# Refining an Antibody Fv Against a DUF1858 Protein

The starting design is an antibody Fv modelled against helices and loops of a DUF1858 domain-containing protein from Katanobacteria. All structures and binding effects described here are computed, and none comes from experiment.

Target sequence, possibly one domain of the protein: MKKKPFVKITKDVNLADLVFKYPDVAEVLLDYGLHCVSCIASGFDTLGIGAKMHGMSDSEIDEMMGRVNEFIEYGE

Starting design: VH: EVQLVESGGDLVKPGGSLKLSCAASGFTSDYDLMSWVRQTPDKRLEWVATIDDSGSSIYYPDTVKGRFTISRDNAKNTLYLQMSSLKSEDTAMYYCTRLGDSPIVPILAMEYWGQGTSVTVSS VL: NIMMTQSPSSLAVSAGEKVTMNCKSSQSLLNDYRGKYVLAWYQQKPGQSPKLLIYWASTRYSGVPDRFTGSGSGTDFTLTISSVQTEDLAVYYCHQGASFPSITFGGGTKLEIK

Here is the predicted structure of the unmutated complex.
């Protein structure tokens, strides 16, 4: 299963763009209590800001980013 | 240790422009949020602008939107506030602040404050 | 926008007395993820910049003496100084971060020592 060249997703990714390109990432975010529709509706620009304002620590955000990138890398 | 030092405050006429700087040191996190907060002569504190660590997210209240621009130069560890179309209401002490960060527990409050730089807008 | 109202605007007490000051928000400051309120208190001594005293409504910042206690929930919050010291002369501000990026401060309570 060959996918497009993978560039790691950082916390600075636009949240709406991320979910549009990788819709199933929304399930990974939900494991952290991030409801993508609510975050987008609240006007948060990036995944990192949404997570921080949701109350996640820096280490929790780092863990979440690791899971997001792992999910995308495996082509799902 | 985080240190914040503001500079660039001055006396300017209405309609004028001014650029404030904040030299920052001791950054320990990639998730920092930096802000400008001003204190008006009546001692009220007002939020002015916020920028994230990468500059990807920038926020302003309506009172300054379109007149003020926050920016940062991470190579120089410096935060800026470009102010234009200045009004007498912009007279204040301008503080550079940083949201508290912790790898374990978020603070979600302004943990660090500079000593301020004074801006006076007067004819 | 969340409005923050502080009371009283000023008060004067003798050293050793108990002081209570209040902060009220127009909306709940609850953060659902942490189950705590995004409310902070700052102390600004004459000629100084503000300093963080309390965050998450009731957590003392590092180095803050035990005589400072934050309490409250929902929309109603209190800063209590159990035995005021002369160095506590300051203006105290509350601050909400629950509706970030919108940041709102109360108008301040000025504490004077007789």

The prefixes H: and L: mark the binder's heavy and light chains, and unprefixed residues belong to the target. Numbering runs sequentially along each chain rather than following an antibody scheme.

In CDR-H1, H:Tyr31 lies against Lys11, Asp58, Ile61 and Asp62. CDR-H2 meets Lys11, Asp12 and Ile49, while CDR-H3 follows the stretch from Gly55 to Ser59. The light chain covers Met53 through Met56 and reaches Glu60. Each variant is built on the running best and compared with it.

## 1. L:Y33I

In CDR-L1, L:Tyr33 rests on His54, Gly55, Met56 and Glu60, and hydrogen-bonds to that glutamate. Its replacement by isoleucine ranks worse and is dropped. No reliable pose emerges, but isoleucine's inability to bond with Glu60 is a plausible cause.

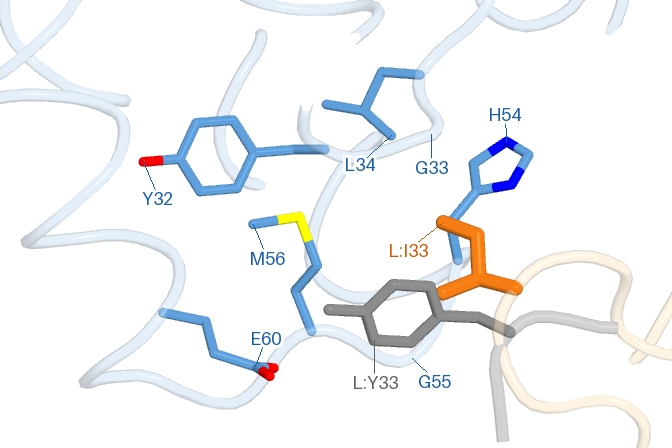
L:Y33I near His54, Met56 and Glu60, with the old side chain gray, the new one orange and target residues blue. The close-ups each come from a single predicted structure, whose polar contacts are dashed; some don't hold up in repeat predictions, and the text doesn't count them.

## 2. L:Y33W and L:R34Y

The same tyrosine becomes tryptophan, and tyrosine replaces L:Arg34, which bonds to the Gly55 backbone and forms a salt bridge with Glu60. The pair is predicted to impair binding severely. The geometry is uncertain, although removing both original partners of Glu60 may be responsible.

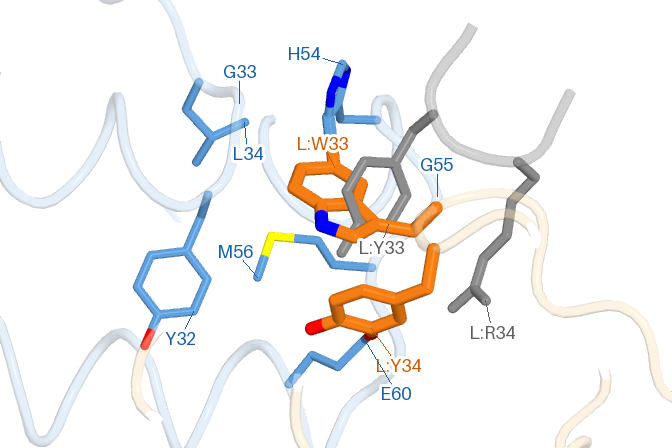
L:Y33W and L:R34Y beside His54, Gly55 and Glu60.

## 3. H:S29F and H:Y59I

H:Ser29 hydrogen-bonds to Asp58, while H:Tyr59 in CDR-H2 only grazes Asp45 and Ile49. With phenylalanine and isoleucine in their places, the variant ranks far worse. It cannot be placed confidently, but both replacements put nonpolar groups near carboxylates, which may be costly.

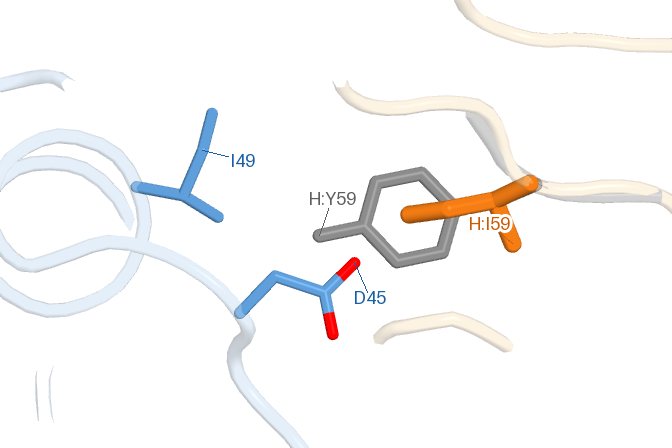
H:Y59I laid onto the earlier design's pose, near Asp45 and Ile49.

## 4. H:P103Y

H:Pro103 in CDR-H3 holds Ser59 through a backbone hydrogen bond. Tyrosine here is expected to enhance affinity, and this variant becomes the running best.

H:Tyr103 lies against Asp58 and Ser59 and hydrogen-bonds to Asp62. Its backbone bonds to Ser57 and to the backbones of Asp58 and Ser59. The gain probably has two sources: a ring whose hydroxyl reaches a carboxylate, and a backbone NH, which proline lacks.

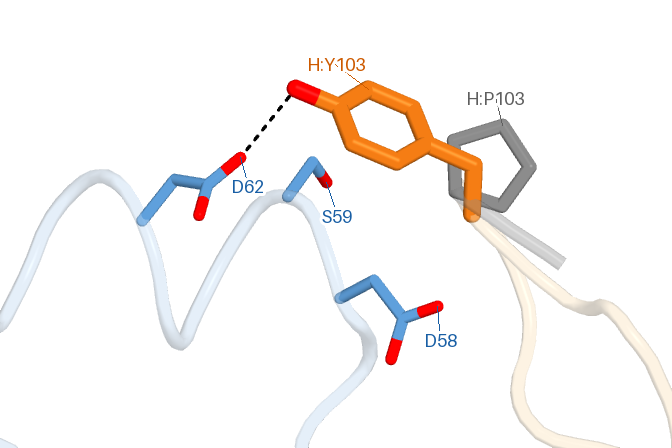
H:P103Y with Asp58, Ser59 and Asp62.

## 5. H:P106N and L:Y33R

Asparagine replaces H:Pro106, which sits on Met56 and Ser57, and arginine replaces L:Tyr33, the hydrogen-bond partner of Glu60. Together they are predicted to stabilize the complex, and both are carried forward.

H:Asn106 bonds to the backbones of Lys52 and Met56 while touching Gly55 and Met56. L:Arg33 still covers His54 and Met56, bonds to the target's Tyr32 backbone and forms a salt bridge with Glu60, which L:Arg34 gives up. Nearby, H:Leu99 gains contact with Lys52. Better pairing of polar groups may explain the result, though neither replacement can be credited alone.

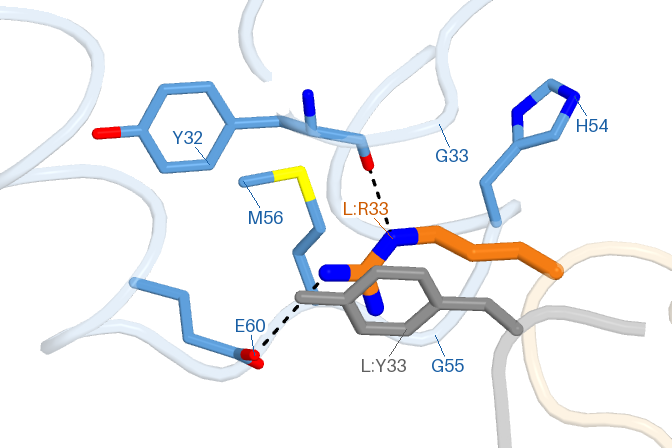
L:Y33R among target residues Tyr32, His54, Met56 and Glu60.

## 6. H:Y59R and L:R34N

In the running best, H:Tyr59 hydrogen-bonds to Asp45 and L:Arg34 leans on Gly55. Changing them to arginine and asparagine leaves the ranking about the same, so neither is kept. H:Arg59 forms a salt bridge with Asp45 and bonds to the Gly43 backbone, whereas L:Asn34 has no lasting contact. Gain and loss may cancel.

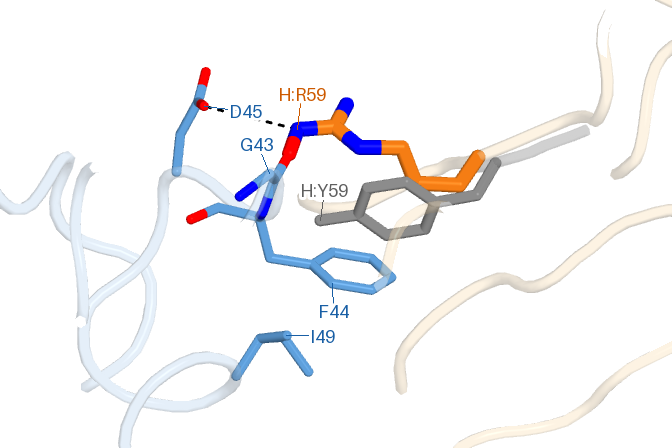
H:Y59R near Gly43 and Asp45.

## 7. H:S57K and H:L108Q

Lysine replaces H:Ser57, which brushes Asp45, Thr46 and Ile49, and glutamine replaces H:Leu108, which rests against Met53. A large reduction in affinity is expected. The lysine touches Thr46, and the glutamine bonds to the Met53 backbone. Lost hydrophobic contact with methionine, crowding in CDR-H2, or both could account for this.

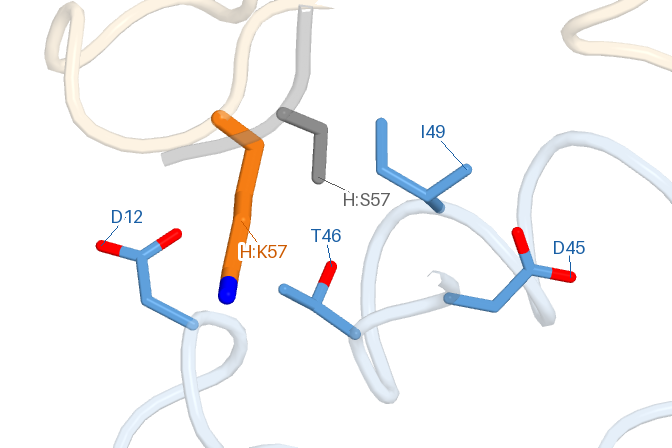
H:S57K beside Asp45, Thr46 and Ile49.

## 8. H:L99H

H:Leu99 in CDR-H3 lies against Lys52. Histidine at this position is predicted to destabilize the complex markedly. It finds no steady partner, and H:Tyr103 and L:Asn31 lose some packing, although CDR-H2 gains contacts. The rigid ring apparently offers the lysine neither leucine's nonpolar fit nor a complementary charge.

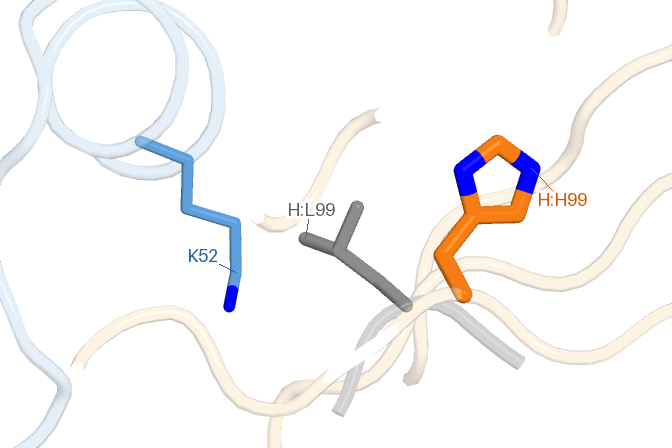
H:L99H next to Lys52.

## 9. H:Y103D

H:Tyr103 covers Asp58, Ser59 and Asp62, with a hydrogen bond to the last. The aspartate variant ranks worse. Backbone bonding to Ser59 survives, but the packing and the bonds to Asp58 and Asp62 disappear. A backbone NH therefore seems insufficient, at least when the side chain brings negative charge to an acidic patch.

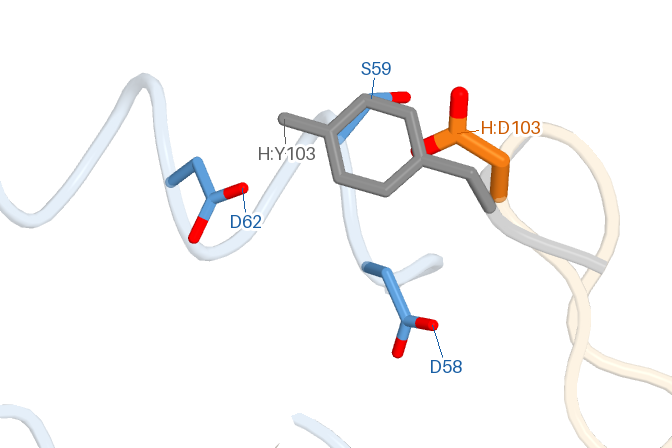
H:Y103D with Asp58, Ser59 and Asp62.

## 10. H:Y103D and L:R33Y

Aspartate again replaces the tyrosine on Asp62, while L:Arg33, the salt-bridge partner of Glu60, reverts to tyrosine. This combination is expected to reduce affinity. H:Asp103 bonds only to Ser59, and L:Tyr33 recovers its hydrogen bond to Glu60. Because the aspartate alone also ranks worse, the reversion's own effect remains unclear.

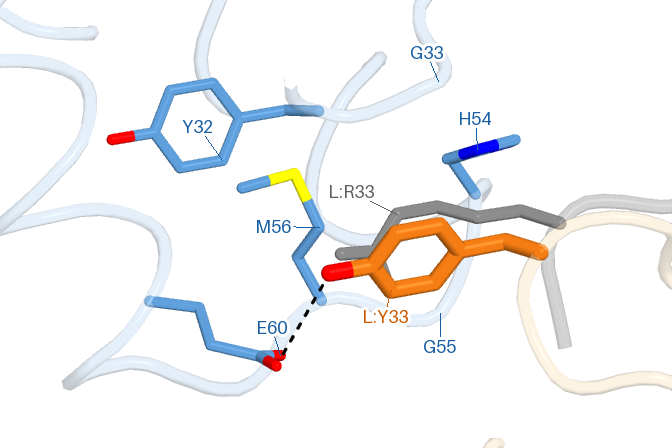
L:R33Y near target residues Tyr32, His54 and Glu60.

## 11. H:D52I and H:N106A

H:Asp52 touches Ile49 but sits near the like charge of Asp12, and H:Asn106 bonds to the Lys52 and Met56 backbones. Replacing them with isoleucine and alanine is predicted to impair binding greatly. There is no dependable pose to inspect. Alanine cannot make asparagine's side-chain hydrogen bonds, a loss that may outweigh any relief of repulsion.

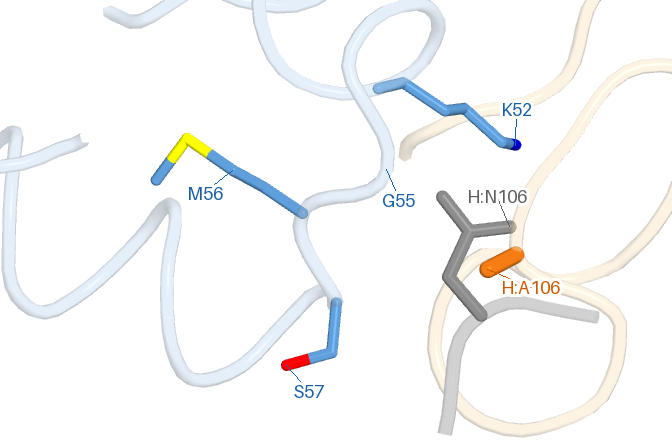
H:N106A beside Lys52, Gly55 and Met56.

## 12. H:Y31R and L:N31F

Arginine replaces H:Tyr31, which spans Lys11, Asp58, Ile61 and Asp62. Phenylalanine replaces L:Asn31, which touches His54 and bonds to the Met53 backbone. The variant ranks worse.

H:Arg31 forms salt bridges with Asp58 and Asp62 but leaves Lys11 and Ile61. L:Phe31 lies on His54 and Gly55 without the backbone bond. New charge pairs apparently fail to repay the combined losses.

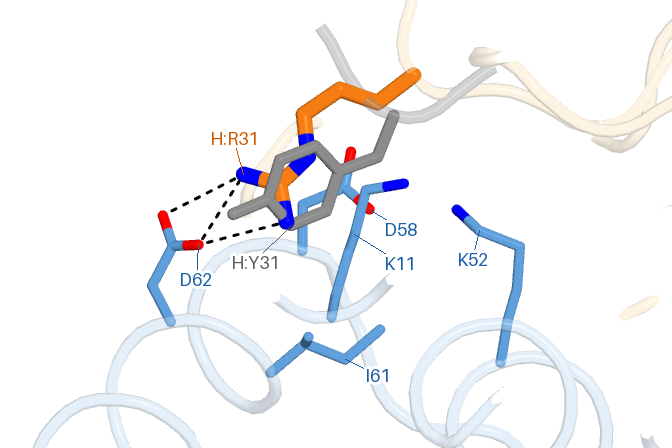
H:Y31R among Lys11, Asp58, Ile61 and Asp62.

## 13. H:D30Q and H:L99D

H:Asp30, which has no persistent target contact, becomes glutamine, and H:Leu99, resting on Lys52, becomes aspartate. The pair is predicted to improve binding and enters the running best.

H:Asp99 forms a salt bridge with Lys52, while H:Gln30 merely skims Asp58. The salt bridge is the more visible explanation, but removing a negative charge near Asp58 could also help, and the two effects are not separated.

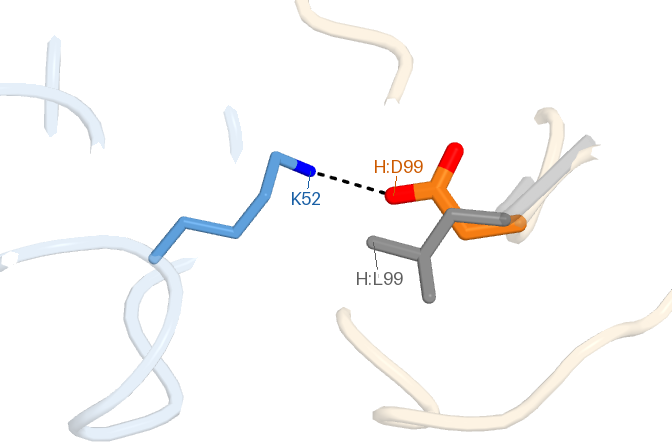
H:L99D next to Lys52.

## 14. H:S54I and H:N106H

H:Ser54 hydrogen-bonds to Asp12, and H:Asn106 holds the target backbone at Lys52 and Met56. With isoleucine and histidine respectively, the variant ranks far worse. Its placement is unresolved. Isoleucine lacks serine's hydroxyl, and histidine may be unable to reproduce the amide's bonding geometry.

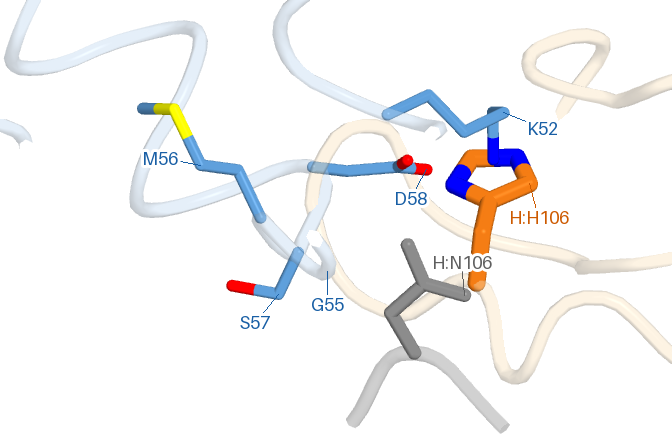
H:N106H laid onto the earlier design's pose, near Lys52, Gly55 and Met56.

## 15. H:S57Y and L:W56Y

H:Ser57 now contacts Ile49, and L:Trp56 in CDR-L2 lies over Gly55. Tyrosine at both positions is predicted to destabilize the complex strongly. Without a trustworthy pose, excess bulk in CDR-H2 and reduced coverage of Gly55 are only possibilities.

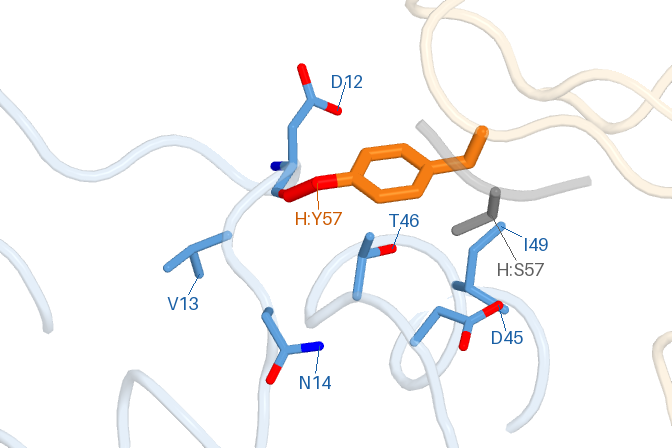
H:S57Y near Asp12, Asp45, Thr46 and Ile49.

## 16. H:S57L

Here only H:Ser57, beside Ile49, changes. Leucine is expected to reduce affinity, even though it packs against Asp45, Thr46 and Ile49. The contacts alone do not explain this. Every larger residue tried here belongs to a poorer variant, suggesting limited room, although only leucine is tested by itself.

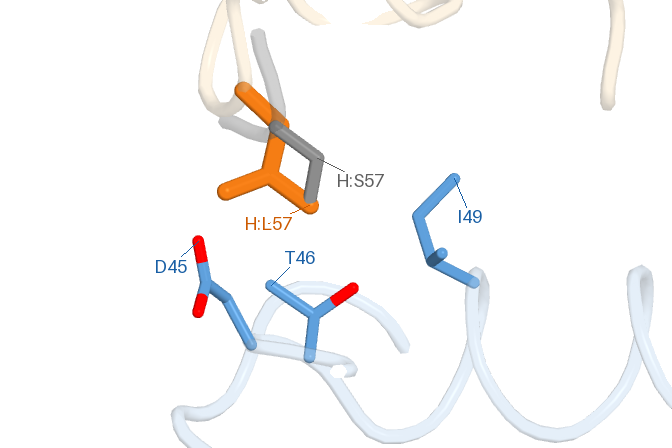
H:S57L with Asp45, Thr46 and Ile49.

## 17. H:S29T and H:S54P

H:Ser29 and H:Ser54 hydrogen-bond to Asp58 and Asp12 respectively. Threonine and proline leave predicted binding essentially unchanged, and the running best stands. H:Thr29 only grazes Asp58, H:Pro54 rests on Asp12, and L:Arg34 regains its bond to the Gly55 backbone. The serine hydrogen bonds thus appear replaceable.

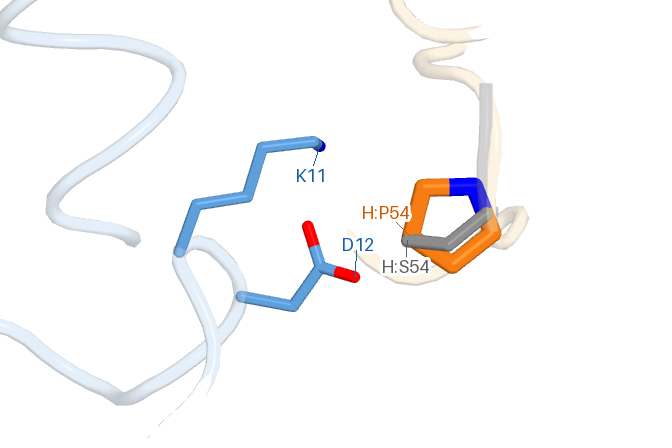
H:S54P beside Lys11 and Asp12.

## The final design

The overall best is variant 13, which carries H:D30Q, H:L99D, H:P103Y, H:P106N and L:Y33R. It ranks far better than the starting design, and its interface is predicted with confidence.

Final sequence: VH: EVQLVESGGDLVKPGGSLKLSCAASGFTSQYDLMSWVRQTPDKRLEWVATIDDSGSSIYYPDTVKGRFTISRDNAKNTLYLQMSSLKSEDTAMYYCTRDGDSYIVNILAMEYWGQGTSVTVSS VL: NIMMTQSPSSLAVSAGEKVTMNCKSSQSLLNDRRGKYVLAWYQQKPGQSPKLLIYWASTRYSGVPDRFTGSGSGTDFTLTISSVQTEDLAVYYCHQGASFPSITFGGGTKLEIK

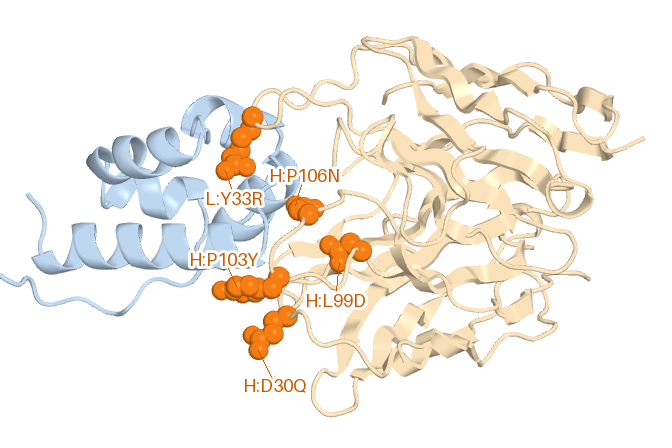
The final complex, with the target pale blue, the binder pale orange and side chains that differ from the start as orange spheres.

## What this target wants

The predictions favor a binder that follows the target from Lys52 to Asp62. On the acidic patch around Asp58 and Asp62, they favor H:Tyr103 and, less directly, H:Tyr31, whose side chains combine packing with hydrogen bonding. Opposite charges suit Lys52 and Glu60, as supplied by H:Asp99 and L:Arg33. Small amides at H:Asn106 and L:Asn31 suit the target's accessible backbone, while hydrophobic H:Leu108 and L:Phe100 cover Met53. Of the retained replacements, only H:P103Y is tested alone.

The predictions disfavor aspartate in place of H:Tyr103, histidine facing Lys52, isoleucine facing Glu60 and added bulk at H:Ser57. Paired replacements also caution against giving up H:Asn106 or putting large nonpolar groups at H:Ser29 and H:Ser54. An added salt bridge or broader contact is no assurance of better predicted binding, especially when existing packing or backbone bonds are lost in exchange.